Mutating a minibinder against a phage XkdN-like protein

The target is the phage XkdN-like protein from Clostridium.

Target sequence: MAIKIEDLLKNKGILDEKISEKTKELTIKSLKENGIGDGKIIIKSLDMDTIQSAIREAKGDMYKSSIIACYKGIIEPNLKDKKLHEGYGCKTNPHGIVNHFLDPSEVKAVSDEISALSGVGRDASEVIEEIKK

Starting binder sequence: SFFGFFYFAFSYLVSNRKDRKAYREAEKRFLDAFNRAKGLKSEDEQERILQRPFKEFVDLLDEEEEELARA

This is the structural model for those sequences.
């Protein structure tokens, strides 16, 4: 039986949780090896509007898109902290804080983890049980 | 993977934008580059192949929005 409007309305709590923002803890090996907060960061999923905004702000530059995705997707440490930007001299370019503690490989790996949390790249067979034609 | 992120973002951005020849041509160039890149193991090489077609598509989006804002 197909899903009805009533099914969506009565299951709002479950659906809100299913669609909710997801978080994940990552350990960055270079940061751990240097004794920086056990190397741990917390990332969150991004919605499609945020992903689109990152790409548009980056003017289509793929690496800059990844920088902006990291900036928006890392919730611990709080990269939006004004004292942090002042301390690293990036008040006029807040996204630049990402390059101050992650190298290019790490930026790409963290943005990849953020996109995975956001549901990017899953196979249809992982999300649709049966495809009938 | 980093490669999957840009394919997903491209697919999202191109949806409902195939009404103009420029978008269809940009889509073709990106998909051709994507197919060449997906056989590569190096993310740096994949980025090198995809960067230009991806940026050209985003530039088209920005140009279209400027045109609509002036209309």
């Amino acid at each position: 039986m197909a899903i009805k409007i009533e099914d969506l309305l009565k299951n709002k709590g479950i659906l809100d949780e299913k669609i909710s923002e997801k978080t994940k803890e990552l350990t960055i090996k270079s940061l751990k090896e240097n004794g920086i907060g056990d190397g741990k960061i917390i990332i969150k999923s991004l919605d499609m509007d945020t992903i689109q905004s990152a790409i548009r702000e980056a003017k289509g530059d793929m690496y800059k898109s990844s920088i902006i995705a990291c900036y928006k997707g890392i919730i611990e440490p709080n990269l939006k902290d004004k004292k942090l930007h002042e301390g690293y001299g990036c008040k006029t370019n807040p996204h630049g804080i990402v390059n101050h503690f992650l190298d290019p490989s790490e930026v790409k790996a963290v943005s990849d983890e953020i996109s995975a949390l956001s549901g990017v790249g899953r196979d249809a067979s992982e999300v649709i049980e049966e495809i009938k034609k | 993977s980093f490669f999957g992120f840009f394919y997903f973002a491209f697919s999202y951005l191109v949806s409902n934008r195939k009404d103009r020849k420029a978008y269809r041509e940009a889509e073709k160039r990106f998909l051709d580059a994507f197919n060449r890149a997906k056989g590569l193991k190096s993310e740096d090489e994949q980025e090198r192949i995809l960067q230009r077609p991806f940026k050209e598509f985003v530039d088209l989006l920005d140009e279209e929005e400027e045109e609509l804002a002036r209309a």

Every structure and binding outcome here is computed, and none is measured.

What happens when Phe8→Asn is made in the binder's first helix?

The mutation is predicted to be harmless but no improvement, so the starting design remains the parent sequence, the best so far on which each mutant is built. Phe8 rests against the target's Val120, whereas the smaller, polar Asn only grazes Met48, Val120, Gly121 and Arg122. The ring's contact with Val120 seems to contribute little.

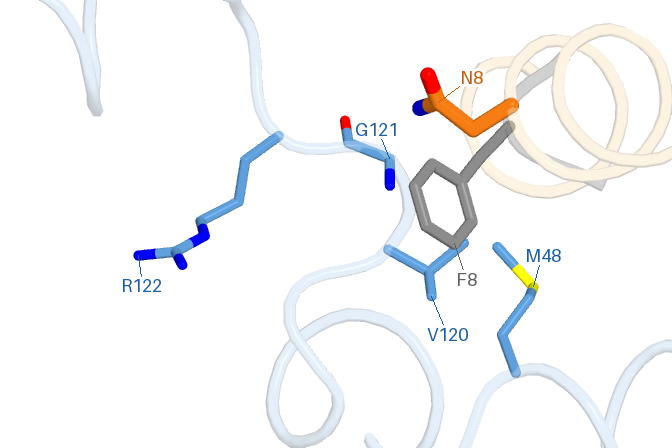
Binder Phe8→Asn, with the old side chain in gray, the new one in orange, and target Met48, Val120, Gly121 and Arg122 in blue. The close-ups each come from a single predicted structure, whose polar contacts are dashed; the discussion ignores those that don't recur across predictions.

How does the binder fare with Phe54→Met, in its third helix?

This change is predicted to be harmful and is not kept. Phe54 lies against the target's Ile55, Gly60 and Met62, and with Met in its place the binder cannot be positioned reliably. Met is still hydrophobic, which suggests that this patch also favors the breadth and stiffness of a ring.

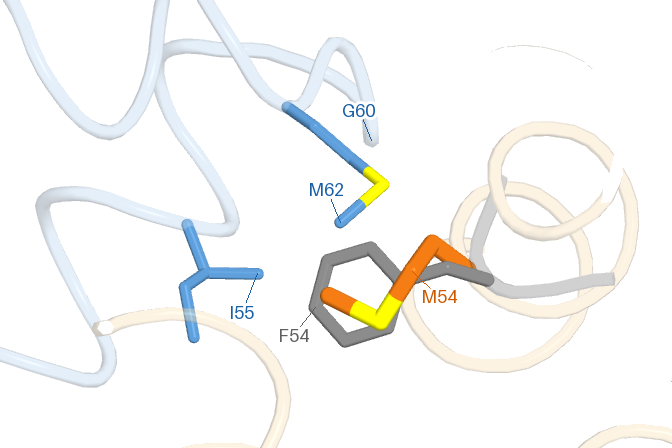
Binder Phe54→Met beside target Ile55, Gly60 and Met62.

What about Leu61→Glu, further along the same helix?

It is predicted to be harmful, and Leu61 stays. Leu only brushes the target's Arg56, while Glu forms a salt bridge with it. The binder's Asp62 and Glu65 already pair with that arginine, so another carboxylate may add little while crowding negative charges together and removing a hydrophobic side chain.

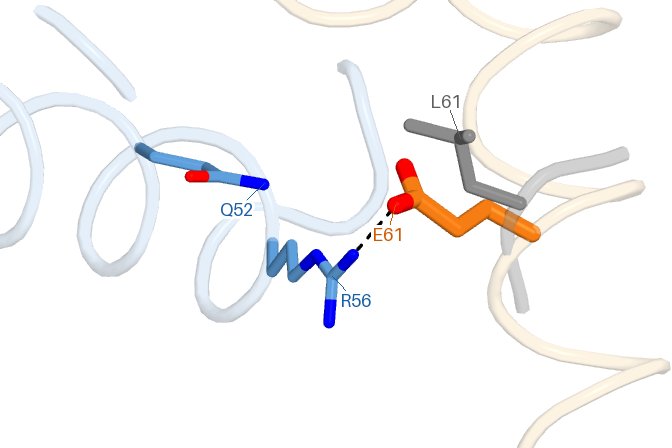
Binder Leu61→Glu with target Gln52 and Arg56.

Does Phe8→Tyr make a difference?

The mutation is predicted to be harmless, leaving the design about level with the parent sequence, which is retained. Tyr preserves the contact with the target's Val120 and also reaches Gly121. Since neither Asn nor Tyr shifts the outcome much, binder position 8 looks tolerant of changes in both size and polarity.

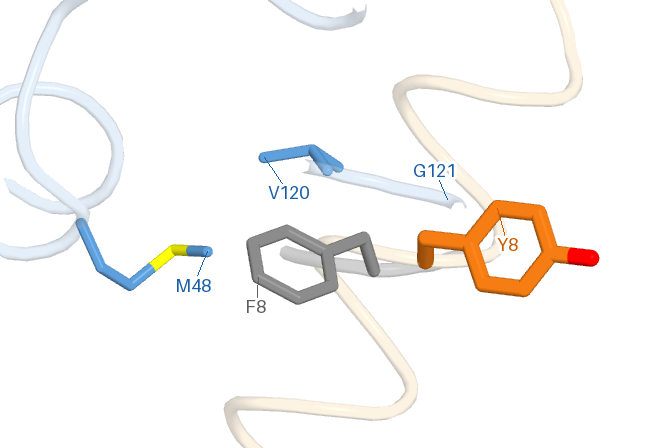
Binder Phe8→Tyr near target Met48, Val120 and Gly121.

What does Gln51→Asn do in the binder's third helix?

It is predicted to be very harmful and is discarded. Gln51 hydrogen-bonds to the target's backbone at Gly60 and Met62 and leans on Asp61 and Met62, whereas the mutant has no dependable modelled placement. Asn carries the same amide on a chain one carbon shorter, probably too short to make those bonds while the rest of the helix stays seated.

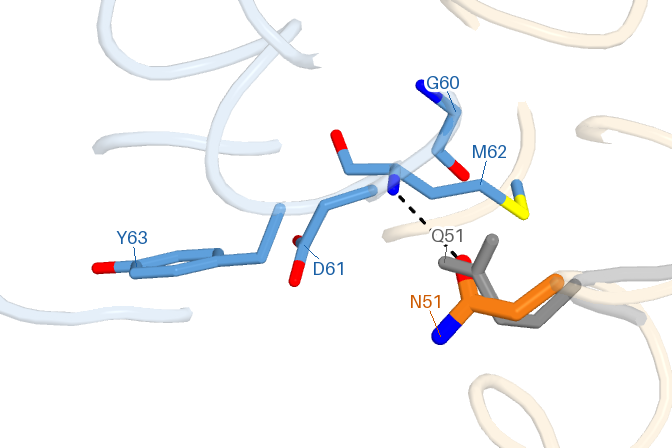
Binder Gln51→Asn alongside target Gly60, Asp61, Met62 and Tyr63.

And if the same position takes a larger residue, with Gln51→Trp?

That is also predicted to be very harmful, so Gln51 remains. No trustworthy arrangement of the complex emerges. The bulky indole cannot reproduce the amide's pairing of donor and acceptor, and the likely cost is the hydrogen bonding to the backbone of target Gly60 and Met62.

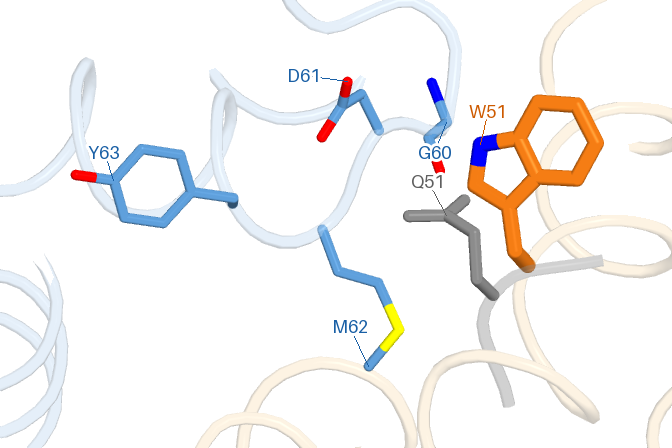
Binder Gln51→Trp alongside target Gly60, Asp61, Met62 and Tyr63.

What follows from Phe54→Gln?

The mutation is predicted to be severely harmful and is dropped. It removes the ring that covers target Ile55, Gly60 and Met62, and the binder's placement becomes uncertain. Gln fares worse than the similarly sized Met, consistent with a site that prefers an aromatic ring and suffers further when the replacement is polar.

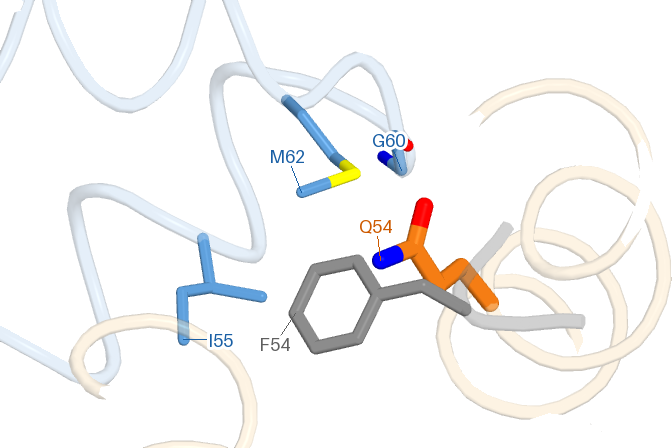
Binder Phe54→Gln beside target Ile55, Gly60 and Met62.

How does Phe5→Gln, early in the first helix, affect the design?

It is predicted to be very harmful, and the parent sequence stands. Phe5 sits against the target's Ile51 and Ser115, but the Gln mutant cannot be placed with confidence. A flexible polar side chain is presumably a poor substitute for a broad nonpolar face next to Ile51.

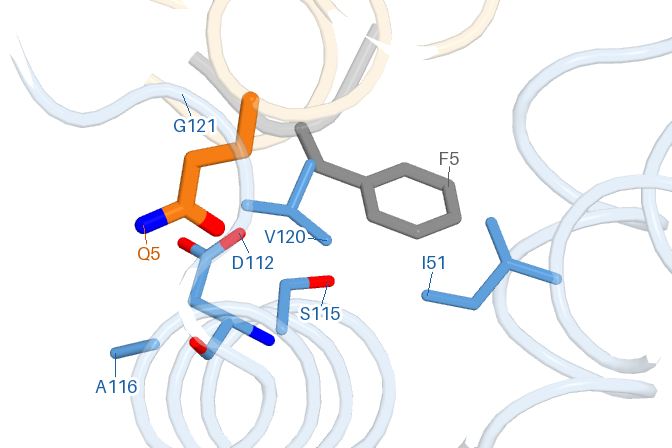
Binder Phe5→Gln with target Ile51, Asp112, Ser115, Ala116, Val120 and Gly121.

What is the effect of Phe10→Ile, also in the first helix?

This mutation is predicted to be helpful, and the mutant becomes the parent sequence. Neither Phe nor Ile makes lasting contact with the target here. Elsewhere, the backbone of binder Gly4 gains a hydrogen bond to target Asp112, and binder Leu61 settles against target Ile55. Ile may alter how the binder's own helices fit together, though the contacts do not establish a cause.

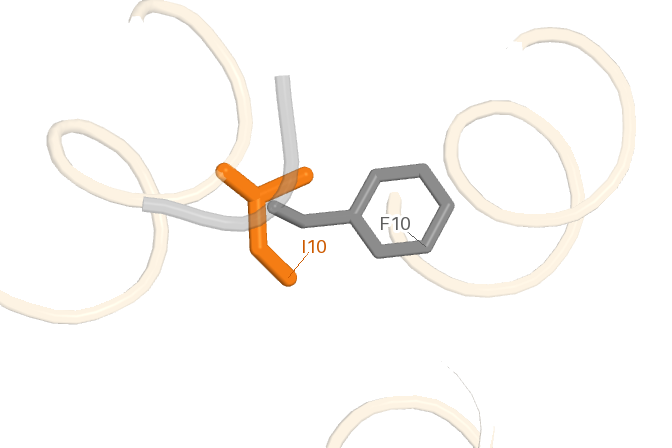
Binder Phe10→Ile, with no target residue near enough to be drawn.

With Ile10 in place, what does Lys18→Pro do in the loop after the first helix?

It is predicted to be helpful and joins Ile10 in the parent sequence. Position 18 has no consistent target contact before or after. However, binder Tyr12, Asn16 and Phe54 gain contacts with target Ile51, Met48 and Ser65 respectively, while binder Phe5 loses its contact with Ile51. Proline restricts the backbone, so it may steady the loop and adjust how the helices meet the target.

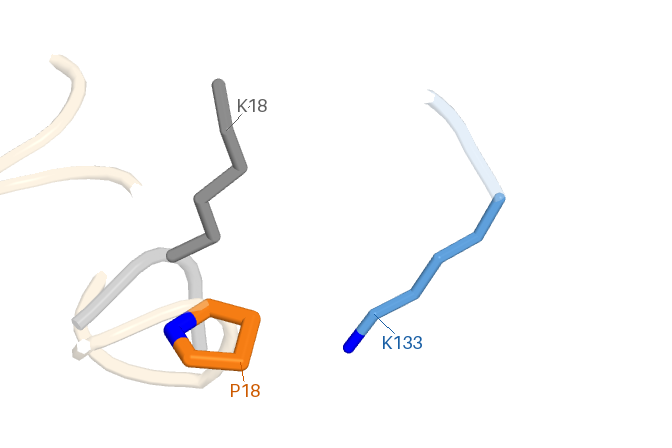
Binder Lys18→Pro with target Lys133, the old binder overlaid on the new pose.

How does Gln51→Asn behave in this updated parent sequence?

Once more it is predicted to be very harmful, and it is rejected. Gln51 bonds to the backbone of target Gly60 and Met62, whereas Asn hardly reaches them. Binder Gly4 also loses its bond to target Asp112, and binder Phe5 exchanges target Ile55 and Ala69 for Ile51 and Val120. The same outcome in both backgrounds supports the idea that the amide needs Gln's length.

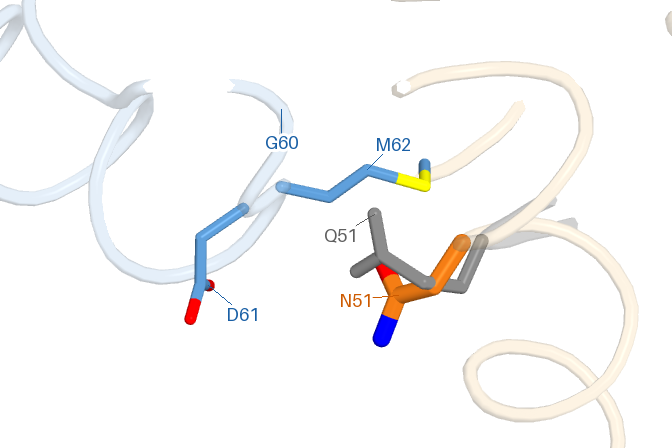
Binder Gln51→Asn next to target Gly60, Asp61 and Met62.

What comes of Phe6→Trp in the first helix?

The change is predicted to be very harmful and is not carried forward. Phe6 contacts the target's Met62 and Ser65. Trp keeps both, adds Ile55 and Ser66, and hydrogen-bonds to Ser66. Yet binder Phe5 loses target Ile55 and Ala69, and the bond from binder Gly4 to target Asp112 disappears. The larger ring appears to win its own contacts at its neighbors' expense.

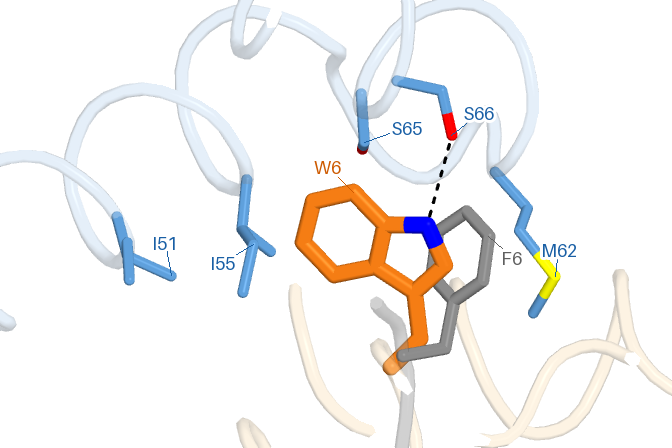
Binder Phe6→Trp among target Ile51, Ile55, Met62, Ser65 and Ser66.

Where does Phe57→Val, in the third helix, leave the design?

It is predicted to be severely harmful, so Phe57 is kept. Phe only skims the target's Ile55, and Val has no lasting target contact. The binder shifts: its Gly4 loses the bond to target Asp112, its Phe5 leaves target Ala69 and Ser111, and its Arg17 approaches the similarly charged target Arg56. Such a light contact hardly explains so large an effect, so the ring may be supporting the binder's own fold.

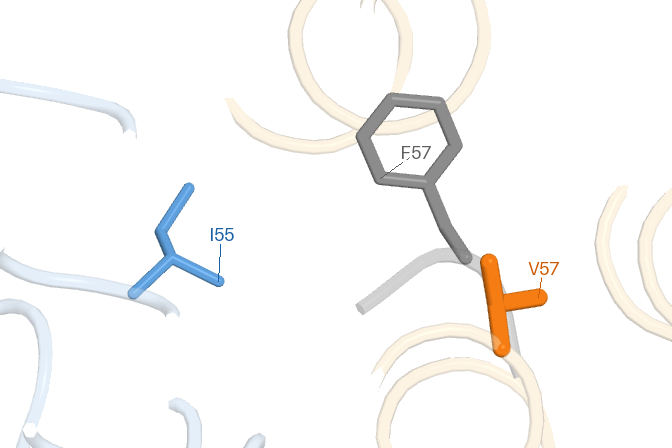
Binder Phe57→Val near target Ile55.

How does the first helix respond to Leu13→Asp?

This mutation is predicted to be very harmful and is set aside. Leu13 lies against the target's Met48 and Gln52, and Asp trades that packing for a hydrogen bond to Gln52. The binder moves, again separating its Gly4 from target Asp112 and its Phe5 from target Ala69 and Ser111. The new bond probably cannot repay the loss of nonpolar contact and the cost of putting a charge near Met48.

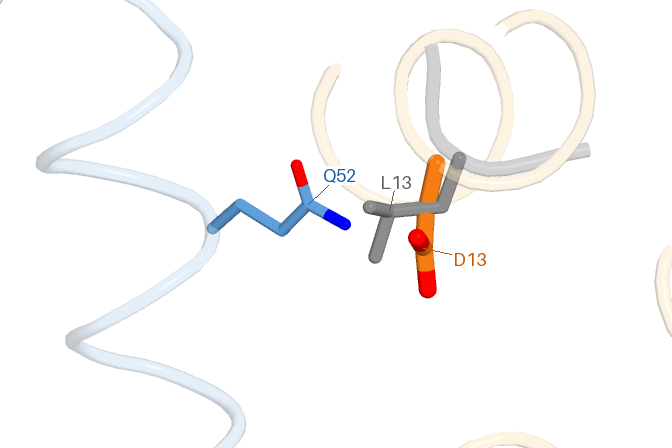
Binder Leu13→Asp with target Gln52, the old binder overlaid on the new pose.

What happens with Phe6→Ile?

It is predicted to be helpful, and Ile6 enters the parent sequence. Ile keeps the contact with target Met62 and gives up Ser65. Binder Phe3, Phe5 and Phe54 gain contacts with target Lys108, Ile51 and Asp61 respectively, while binder Gln51 stops packing against Met62 but keeps its hydrogen bonds. Taken with the Trp result, this suggests that a compact hydrophobic residue lets its neighbors seat more closely.

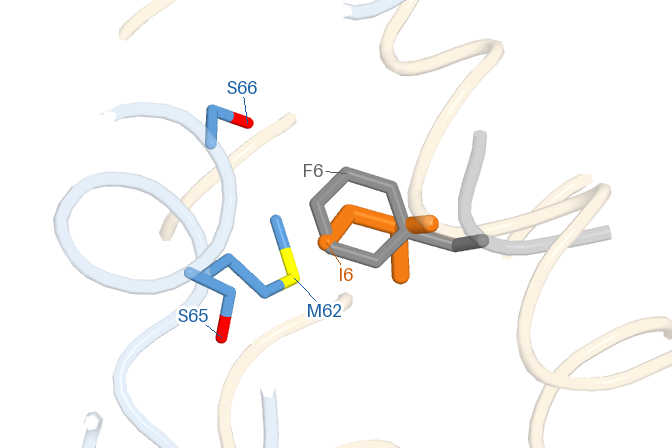
Binder Phe6→Ile beside target Met62, Ser65 and Ser66.

Next to Ile6, what does Phe5→Met do?

The mutation is predicted to be harmful, and Phe5 stays. In this parent sequence the ring touches target Ile51, Ile55, Ser65, Ala69, Ser111 and Ser115, and the residue's backbone bonds to Asp112. Met retains Ile51 and Ser115 and picks up Val120, while the binder shifts and its Phe3 and Gly4 lose their links to target Lys108 and Asp112. As with Gln, a flexible chain seems unable to fill the space that the ring occupies.

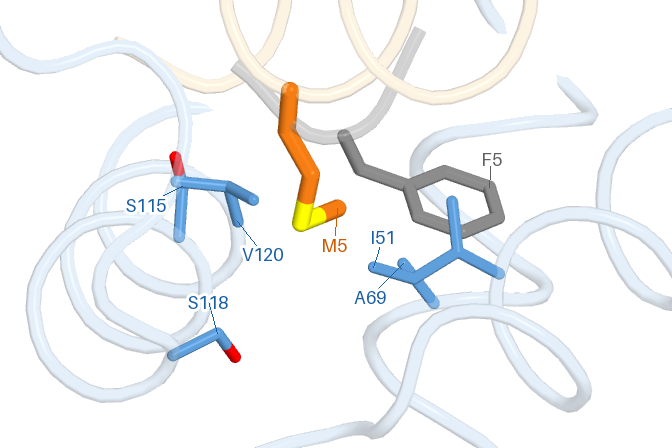
Binder Phe5→Met with target Ile51, Ala69, Ser115, Ser118 and Val120, the old binder overlaid on the new pose.

Which design comes out best overall?

It is the one carrying Phe6→Ile, Phe10→Ile and Lys18→Pro. It is predicted to be far better than the starting design, and its interface is modelled with confidence.

Final binder sequence: SFFGFIYFAISYLVSNRPDRKAYREAEKRFLDAFNRAKGLKSEDEQERILQRPFKEFVDLLDEEEEELARA

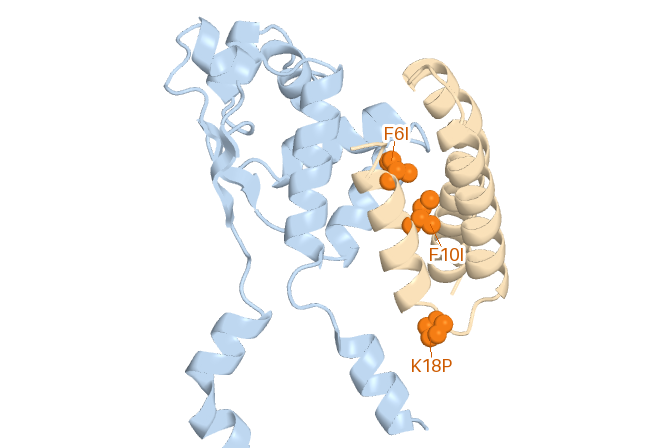
The whole final complex, with the target in pale blue, the binder in pale orange and the side chains that differ from the start as orange spheres.

What does this target want from a binder?

The predictions favor hydrophobic side chains fitted to the target's Met48, Ile51, Ile55 and Met62. On the binder, that means aromatic rings at Phe5 and Phe54, a compact nonpolar residue such as Ile at position 6, and Leu at position 13. They also favor Gln51, whose amide reaches the target backbone at Gly60 and Met62. In the best model, the binder's N-terminal backbone bonds to target Asp112, and binder Glu43 and Asp62 pair with target Lys108 and Arg56, although no mutant tests these links alone.

Binder positions with little or no target contact matter too, with Ile10, Pro18 and Phe57 preferred, while position 8 accepts Asn or Tyr in the starting design. The predictions disfavor replacing the rings at 5 and 54 with flexible chains, shortening Gln51, putting Trp at 6 or 51, shrinking Phe57 to Val, and swapping Leu13 or Leu61 for an acidic residue. Here they favor preserving the fit of the whole interface over adding a hydrogen bond or salt bridge at one spot.